# Reading a Nanobody Interface: Worked Problems on a DUF385 Domain Protein

The target is a DUF385 domain-containing protein from a Lokiarchaeota archaeon: MEKKRRTPLEYRRYEDEIIIFAARGENATWVKNMRAYPKDVEATIGFHTFKPRIEFISEVGQKLKIIKWYIATYAKAARMLFGWDLENDDLETSNFEKLVNLLTMVLLHED
The binder is a nanobody, and its starting sequence is: QVQLVESGGGPVEAGGSLRLSCAASGRTSSIAYLAWFRQAPGKEREFLSVLNWKDGTTSIADSVKGRFTMSRDPAKITVYLQMNGLKPEDTAVYYCAARPKGQVGFPELAEFYDDWGQGTQVTVSS

The predicted pose of the binder on its target:
Amino acid sequence: MEKKRRTPLEYRRYEDEIIIFAARGENATWVKNMRAYPKDVEATIGFHTFKPRIEFISEVGQKLKIIKWYIATYAKAARMLFGWDLENDDLETSNFEKLVNLLTMVLLHED
Amino acid sequence: QVQLVESGGGPVEAGGSLRLSCAASGRTSSIAYLAWFRQAPGKEREFLSVLNWKDGTTSIADSVKGRFTMSRDPAKITVYLQMNGLKPEDTAVYYCAARPKGQVGFPELAEFYDDWGQGTQVTVSS
Repeated sequence: MEKKRRTPLEYRRYEDEIIIFAARGENATWVKNMRAYPKDVEATIGFHTFKPRIEFISEVGQKLKIIKWYIATYAKAARMLFGWDLENDDLETSNFEKLVNLLTMVLLHED
Repeated sequence: QVQLVESGGGPVEAGGSLRLSCAASGRTSSIAYLAWFRQAPGKEREFLSVLNWKDGTTSIADSVKGRFTMSRDPAKITVYLQMNGLKPEDTAVYYCAARPKGQVGFPELAEFYDDWGQGTQVTVSS
């Protein structure tokens, strides 16, 4: 991340870890910066600032598991995050292939 | 498979108006969304508007909000793009696209559309 860039992001807690998403995937500026300078990343939640250990989730099965967990936990918010259609989409029959390939997922580990 | 045919394009003077039509045929019961995109020479395809076929609600890109309006004729499985206040930078090929039920993803992203029309040219002269 460039030293002076701040990006407000919505986060959730997945298995007690902070997870963030980029709907634009690898084209998001904050994703590119985080990959380029992972050691320079700082995260602020409320008044707490820390240097996370960065983990990009790349395994398709893990990404799909996280998407389904997000939908099961935050169905209305999933519409905002990646276009989950509460009326037309279904966890068992919907096609997630394109979404899994597009979406970038990052865990921010706090030691 | 859904077939999409755009019409209504052509030359128009700056400040003028056009109404584009997109008629859908084939397996139209599979449609969840119909959308308009455009592509100017040498540029990436740009999202303009999307219509949720179930309830008729629409969303429109900020770049054309206030000038472009999307609507439908549910009896004919046809959507329209009303374009007012046209500018030379609106010159592009305009595409209609259909997104099937069950495809998860944002309706504004072209990657999530399976069926595309061949496009209709809009040319705005200054």

Both the structures and the binding outcomes here are computed by a model judging predicted interfaces; nothing is measured. Residues are numbered sequentially along each chain, not by an antibody scheme.

The target site combines helix residues (R79 to F82, then F96, K98, L99 and L102) with loop residues (A23, R24, and much of the stretch from G83 to N95). It offers apolar surface around L81, F82, W84 and F96, acidic residues at D85, E87 and D89, and a basic one at K98.

The starting nanobody leans mostly on its CDR3. There, F106 sits against A23, M80, L81, F82 and G83, V104 against W84, D89 and F96, and F112 against K98, L99 and L102. G102 and V104 each form a backbone-to-backbone hydrogen bond with N95. In CDR1, Y33 hydrogen-bonds to D85; in CDR2, K54 forms a salt bridge with E87.

Each design below modifies the current lead, and replaces it only if its predicted binding is better.

## 1. G102S + V104I

Problem: In the binder's CDR3, G102 and V104 both hydrogen-bond to the backbone of target N95, and V104's side chain also meets W84, D89 and F96. Does the G102S + V104I variant show enhanced predicted affinity over the current lead?

Solution: No, predicted affinity is diminished, and the starting design remains the lead. The model no longer places either residue with confidence. Both mutations add bulk, which this close contact may not accommodate, but the pair cannot be separated.

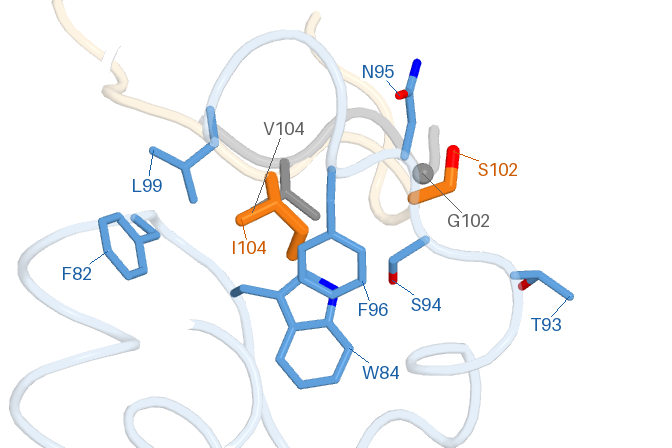
Close-up of G102S and V104I, with old side chains gray, new ones orange, and target residues including W84, N95 and F96 blue. Only one of the repeated predictions is pictured each time, with dashes for its possible hydrogen bonds; some don't hold up in repeat predictions, and the text doesn't count them.

## 2. G102H + G105A

Problem: G102 keeps its backbone hydrogen bond with N95, while G105 makes only slight contact with F82 and G83. Is G102H + G105A an upgrade over the current lead for predicted binding?

Solution: No, it's a marked downgrade by prediction, so the lead is unchanged. Neither new residue settles into a reliable position. Each mutation puts a side chain where glycine has none, and lack of room is a plausible cause, though the two are not tested apart here.

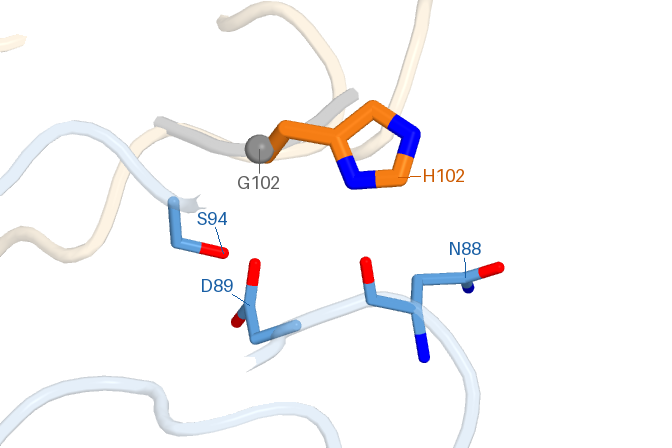
Close-up of G102H near target residues N88, D89 and S94.

## 3. Y33F + F112L

Problem: Y33, in CDR1, hydrogen-bonds to D85. F112, late in CDR3, rests on K98, L99 and L102. Does Y33F + F112L improve predicted binding to the target?

Solution: No, the prediction is worse binding, and the lead stands. The model is unsure where both new residues lie. Leucine is smaller than phenylalanine and has no aromatic ring, so it may cover the helix less well; Y33F could equally contribute.

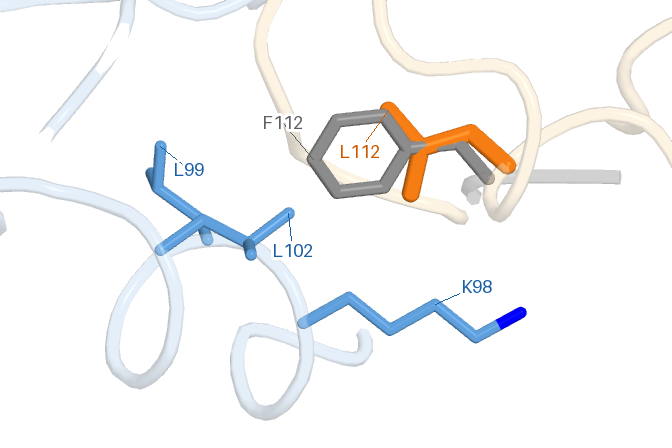
Close-up of F112L beside target residues K98, L99 and L102.

## 4. V104K + L109T

Problem: V104 still sits among W84, D89 and F96 and bonds to N95 through its backbone. L109, further along CDR3, just brushes A23 and L102. Does the V104K + L109T variant show enhanced predicted affinity over the current lead?

Solution: No, predicted affinity is much diminished, and the lead is kept. Contacts at both positions become uncertain. Lysine brings a positive charge to a spot lined by apolar W84 and F96, a likely mismatch, though L109T may share the blame.

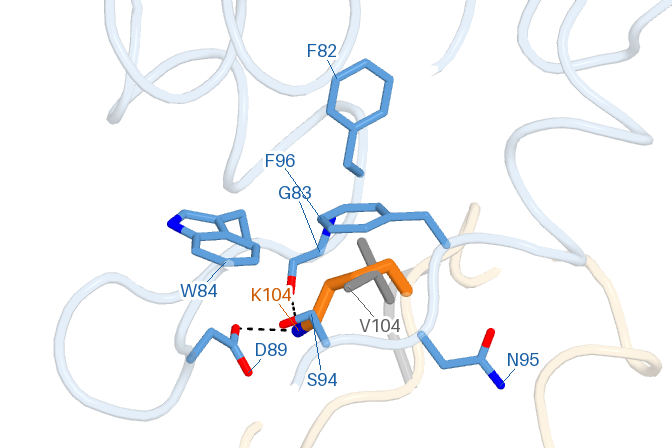
Close-up of V104K, with target residues including W84, D89, N95 and F96.

## 5. G105D

Problem: G105 lies lightly against F82 and G83. This time it changes alone. Is G105D an upgrade over the current lead for predicted binding?

Solution: No, it's a steep downgrade in the model's estimate, and the lead does not change. Residue 105 loses its dependable placement. With a single mutation, the predicted loss belongs to G105D itself. Probably a charged side chain is poorly suited to a place beside apolar F82.

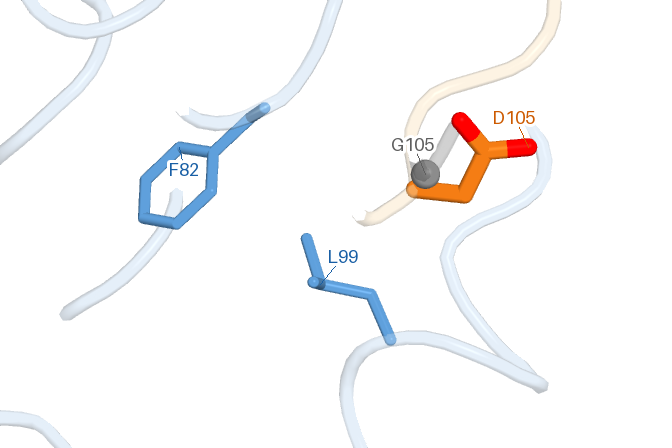
Close-up of G105D near target residues F82 and L99.

## 6. Y113R

Problem: Y113, near the end of CDR3, makes marginal contact with the target's K98. Does Y113R improve predicted binding to the target?

Solution: No, it makes predicted binding much worse, so the lead carries on unaltered. The arginine has no trustworthy position. Arginine and K98 are both positively charged, so repulsion is a reasonable inference, and no second mutation clouds the result.

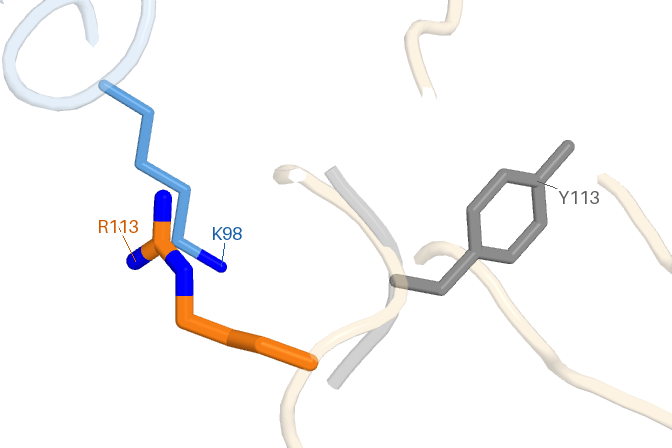
Close-up of Y113R laid onto the earlier design's pose, near target residue K98.

## 7. N52R + Y113M

Problem: N52, in CDR2, only skims D85, and Y113 has its marginal contact with K98. Does the N52R + Y113M variant show enhanced predicted affinity over the current lead?

Solution: Yes, it is predicted to be enhanced, and both mutations enter the lead. R52 now forms salt bridges with D85 and E87, as expected when a positive side chain meets two acids. M113 still touches K98 only slightly, while the unchanged R99 gains a salt bridge with D89. The design does not show how much each mutation contributes.

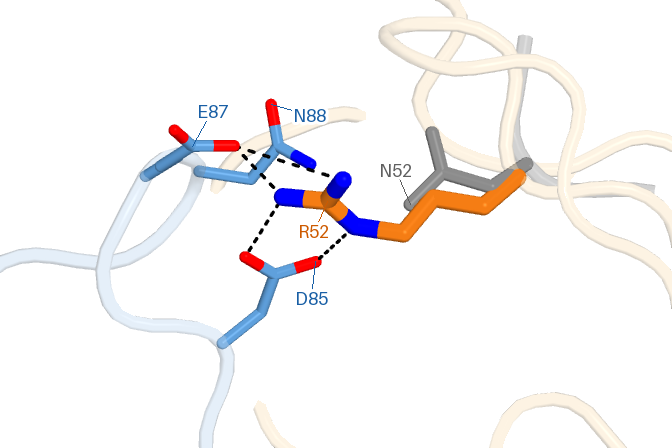
Close-up of N52R with target residues D85, E87 and N88.

## 8. G102L + V104K

Problem: In the new lead, G102 forms backbone-to-backbone hydrogen bonds with N88 and N95. V104 keeps its contacts with W84, D89 and F96 and its own bond to N95. Is G102L + V104K an upgrade over the current lead for predicted binding?

Solution: No, the model calls it a severe downgrade, and the lead is retained. Neither residue can be placed with assurance. Leucine adds bulk at a glycine and lysine adds charge beside apolar residues; either could be responsible.

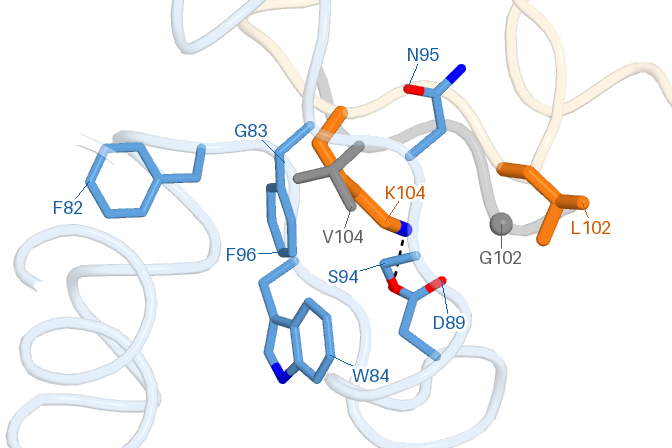
Close-up of G102L and V104K, with target residues including W84, D89, N95 and F96.

## 9. Y33F + F106Y

Problem: Y33 hydrogen-bonds to D85, and F106 lies against A23, M80, L81, F82 and G83. Does Y33F + F106Y improve predicted binding to the target?

Solution: No, predicted binding gets worse, and the lead holds. F33, lacking the hydroxyl, has just slight contact with D85, and Y106 has only slight contact with M80, F82 and G83. K54 gains a salt bridge with E87, and G105 a backbone-to-backbone hydrogen bond with F82. The thinner contacts at 33 and 106 may outweigh those gains, but the mutations are not separated.

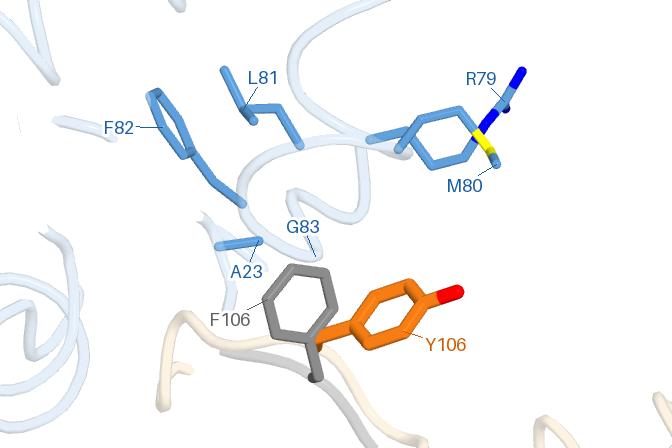
Close-up of F106Y among target residues A23, M80, L81, F82 and G83.

## 10. V104A + L109I

Problem: V104 contacts W84, D89 and F96 and bonds to N95, while L109 lightly touches R24 and L102. Does the V104A + L109I variant show enhanced predicted affinity over the current lead?

Solution: No, the model predicts strongly diminished affinity, and the lead stays put. It offers no dependable contacts for either residue. Alanine is smaller than valine and may leave W84 and F96 poorly covered, though L109I changes too.

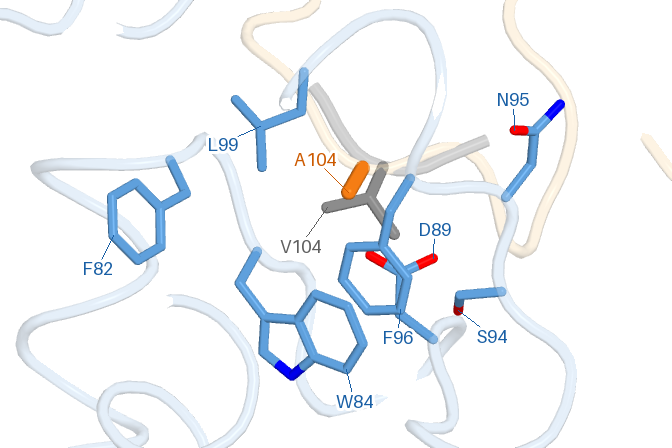
Close-up of V104A, with target residues including W84, D89, N95 and F96.

## 11. R99Q + P100A

Problem: At the start of CDR3, R99 holds a salt bridge with D89, while P100 has no lasting contact with the target. Is R99Q + P100A an upgrade over the current lead for predicted binding?

Solution: Yes, it's a predicted upgrade, and both mutations join the lead. Yet neither Q99 nor A100 keeps a stable contact, and the salt bridge is gone. The one gain is a hydrogen bond from G102's backbone to S94. These contacts do not adequately explain the result.

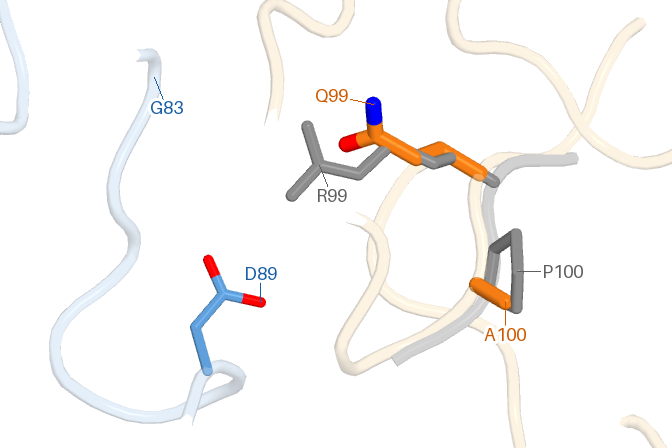
Close-up of R99Q and P100A near target residues G83 and D89.

## 12. G102L + F106G

Problem: G102's backbone now hydrogen-bonds with N88, D89, S94 and N95. F106 covers A23, M80, L81, F82 and G83. Does G102L + F106G improve predicted binding to the target?

Solution: No, predicted binding is far worse, and the lead remains. Both residues lose any well-defined position. Glycine has no side chain to replace phenylalanine's broad contact, a likely cost, while G102L may add another.

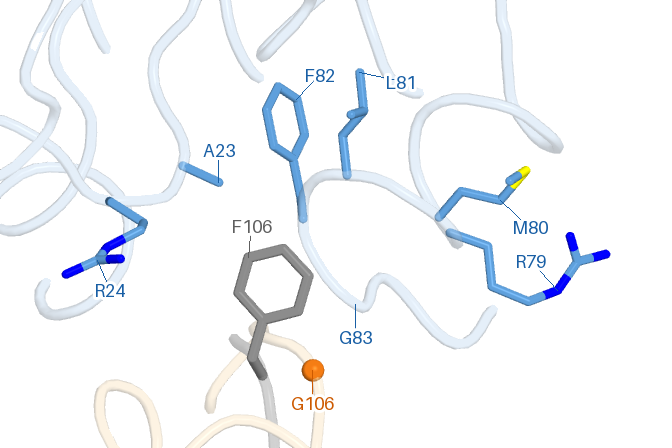
Close-up of F106G, with target residues including A23, M80, L81, F82 and G83.

## 13. F106K

Problem: F106 still sits on A23, M80, L81, F82 and G83, and here it is the only residue to change. Does the F106K variant show enhanced predicted affinity over the current lead?

Solution: Yes, enhanced affinity is predicted, and F106K becomes part of the lead. K106 contacts only L81 and F82. G105 gains a backbone-to-backbone hydrogen bond with F82, while G102 loses its bond to S94. The gain belongs to this mutation, but fewer side-chain contacts hardly explain it; the new G105 bond may help.

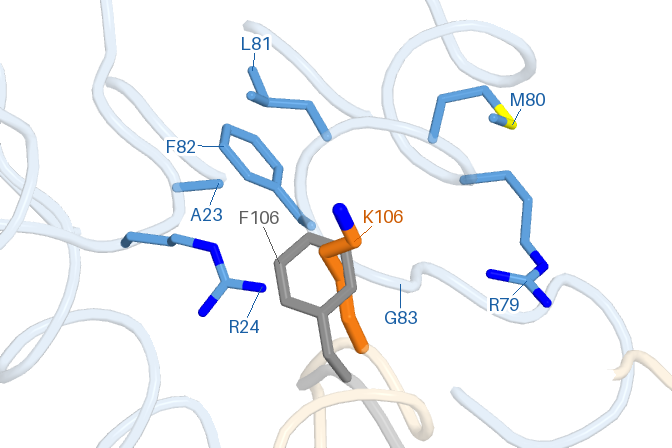
Close-up of F106K, with target residues including A23, M80, L81, F82 and G83.

## 14. G102F + G105K

Problem: G102 hydrogen-bonds through its backbone with N88, D89 and N95, and G105 does so with F82. Is G102F + G105K an upgrade over the current lead for predicted binding?

Solution: No, it's a heavy downgrade by prediction, leaving the lead as it was. The positions of both residues become doubtful. Two large side chains replace two glycines, and their size may disturb the close backbone pairing.

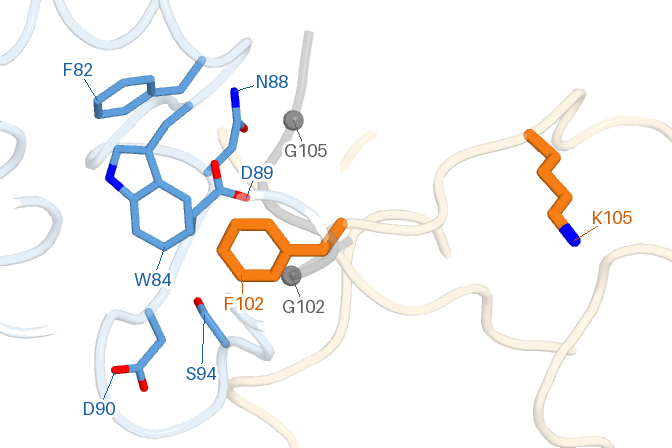
Close-up of G102F and G105K, with target residues including F82, N88 and D89.

## 15. K106M + P107T

Problem: K106 rests on L81 and F82, while its neighbor P107 has no steady target contact. Does K106M + P107T improve predicted binding to the target?

Solution: No, much worse binding is predicted, and the lead is untouched. The model cannot settle either residue. The contacts do not say why; losing proline's rigidity could unsettle the loop, but K106M is not tested alone.

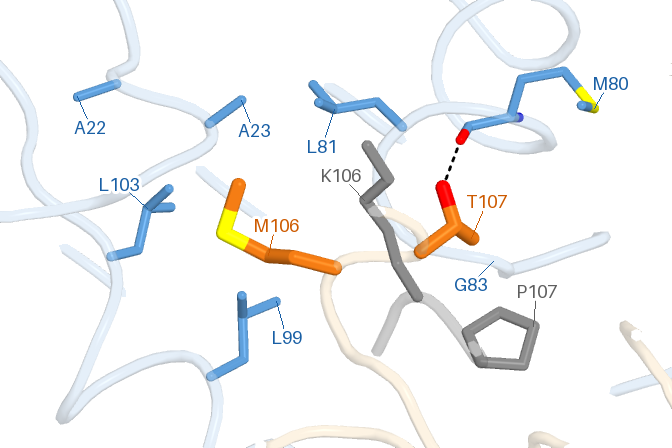
Close-up of K106M and P107T, with target residues including A23, M80, L81 and G83.

## 16. G105F

Problem: G105 has its backbone-to-backbone hydrogen bond with F82. Does the G105F variant show enhanced predicted affinity over the current lead?

Solution: No, predicted affinity is sharply diminished, and the lead is preserved. F105 has no firm placement. Although phenylalanine is apolar like F82, its bulk probably does not fit here, and this mutation alone accounts for the loss.

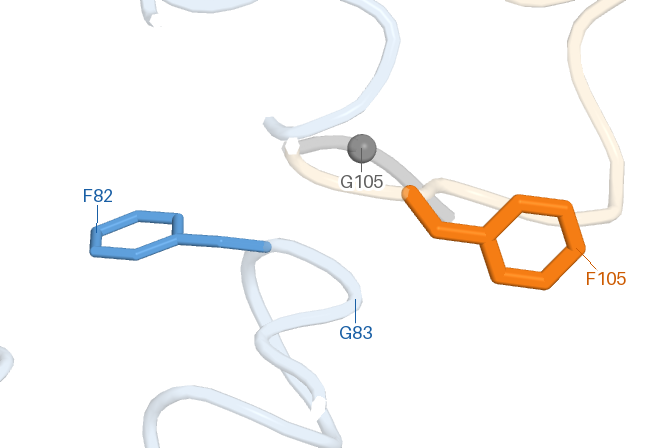
Close-up of G105F beside target residues F82 and G83.

## 17. Y33D + K101R

Problem: Y33 hydrogen-bonds to D85, and K101, early in CDR3, rests on N88. Is Y33D + K101R an upgrade over the current lead for predicted binding?

Solution: No, it's a predicted downgrade, and the lead persists. R101 keeps the contact with N88, but D33 has no stable contact. A32 also loses N88, and G105 its bond to F82. Repulsion between D33 and acidic D85 is a plausible reason, though K101R is not excluded.

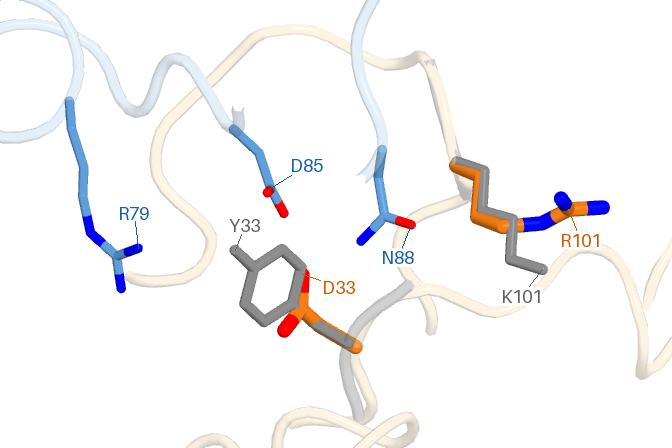
Close-up of Y33D and K101R near target residues R79, D85 and N88.

## 18. Y33N + K106L

Problem: Y33 hydrogen-bonds to D85, while K106 sits on L81 and F82. Does Y33N + K106L improve predicted binding to the target?

Solution: Yes, better binding is predicted, and both mutations enter the lead. N33 has no lasting contact, so the D85 bond is lost. L106 retains L81 and F82, and an uncharged, apolar side chain may suit them. Credit still has to be shared between the two mutations.

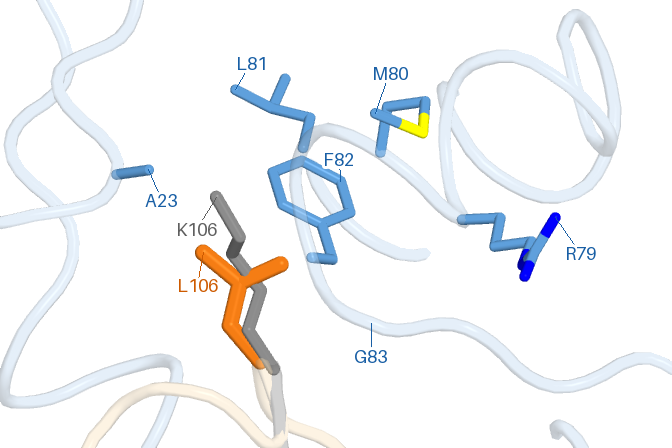
Close-up of K106L, with target residues including A23, M80, L81, F82 and G83.

## The final design

This last lead is the best of the series, with predicted binding far better than the start. It carries Y33N, N52R, R99Q, P100A, F106L and Y113M: QVQLVESGGGPVEAGGSLRLSCAASGRTSSIANLAWFRQAPGKEREFLSVLRWKDGTTSIADSVKGRFTMSRDPAKITVYLQMNGLKPEDTAVYYCAAQAKGQVGLPELAEFMDDWGQGTQVTVSS

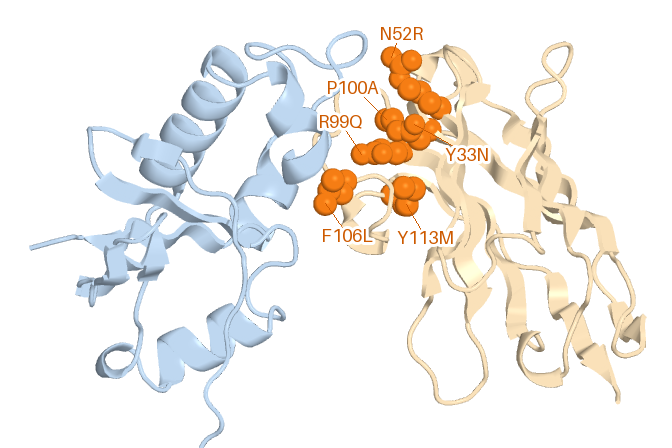
The whole final complex, target pale blue and binder pale orange, with the side chains that differ from the start as orange spheres.

## What this target wants from a binder

The predictions favor a CDR3 that stays slim where it runs beside the target's backbone. Position 105 is the clearest case: aspartate and phenylalanine each fail alone, and alanine and lysine fail in pairs. Glycine is also favored at 102, where serine, histidine, leucine and phenylalanine all lose, though never tested alone.

Valine is favored at 104, against W84 and F96. Isoleucine, lysine and alanine all fare worse there, again always with a partner. Position 106 needs a side chain that reaches L81 and F82. Lysine beats phenylalanine in a direct test, and leucine appears in the best design, while glycine, tyrosine and methionine appear only in losing pairs. Keeping F112 on K98, L99 and L102 also looks prudent, on the evidence of one losing pair.

At the acidic edge, a basic residue at 52 suits D85 and E87, although N52R arrives together with Y113M. Tyrosine's bond to D85 from position 33 seems dispensable, since asparagine there is part of a winning pair; aspartate is best avoided. Near K98, arginine at 113 is clearly disfavored. Finally, R99Q + P100A gives up a salt bridge and still improves the prediction, a reminder that counting contacts is not enough to judge a design.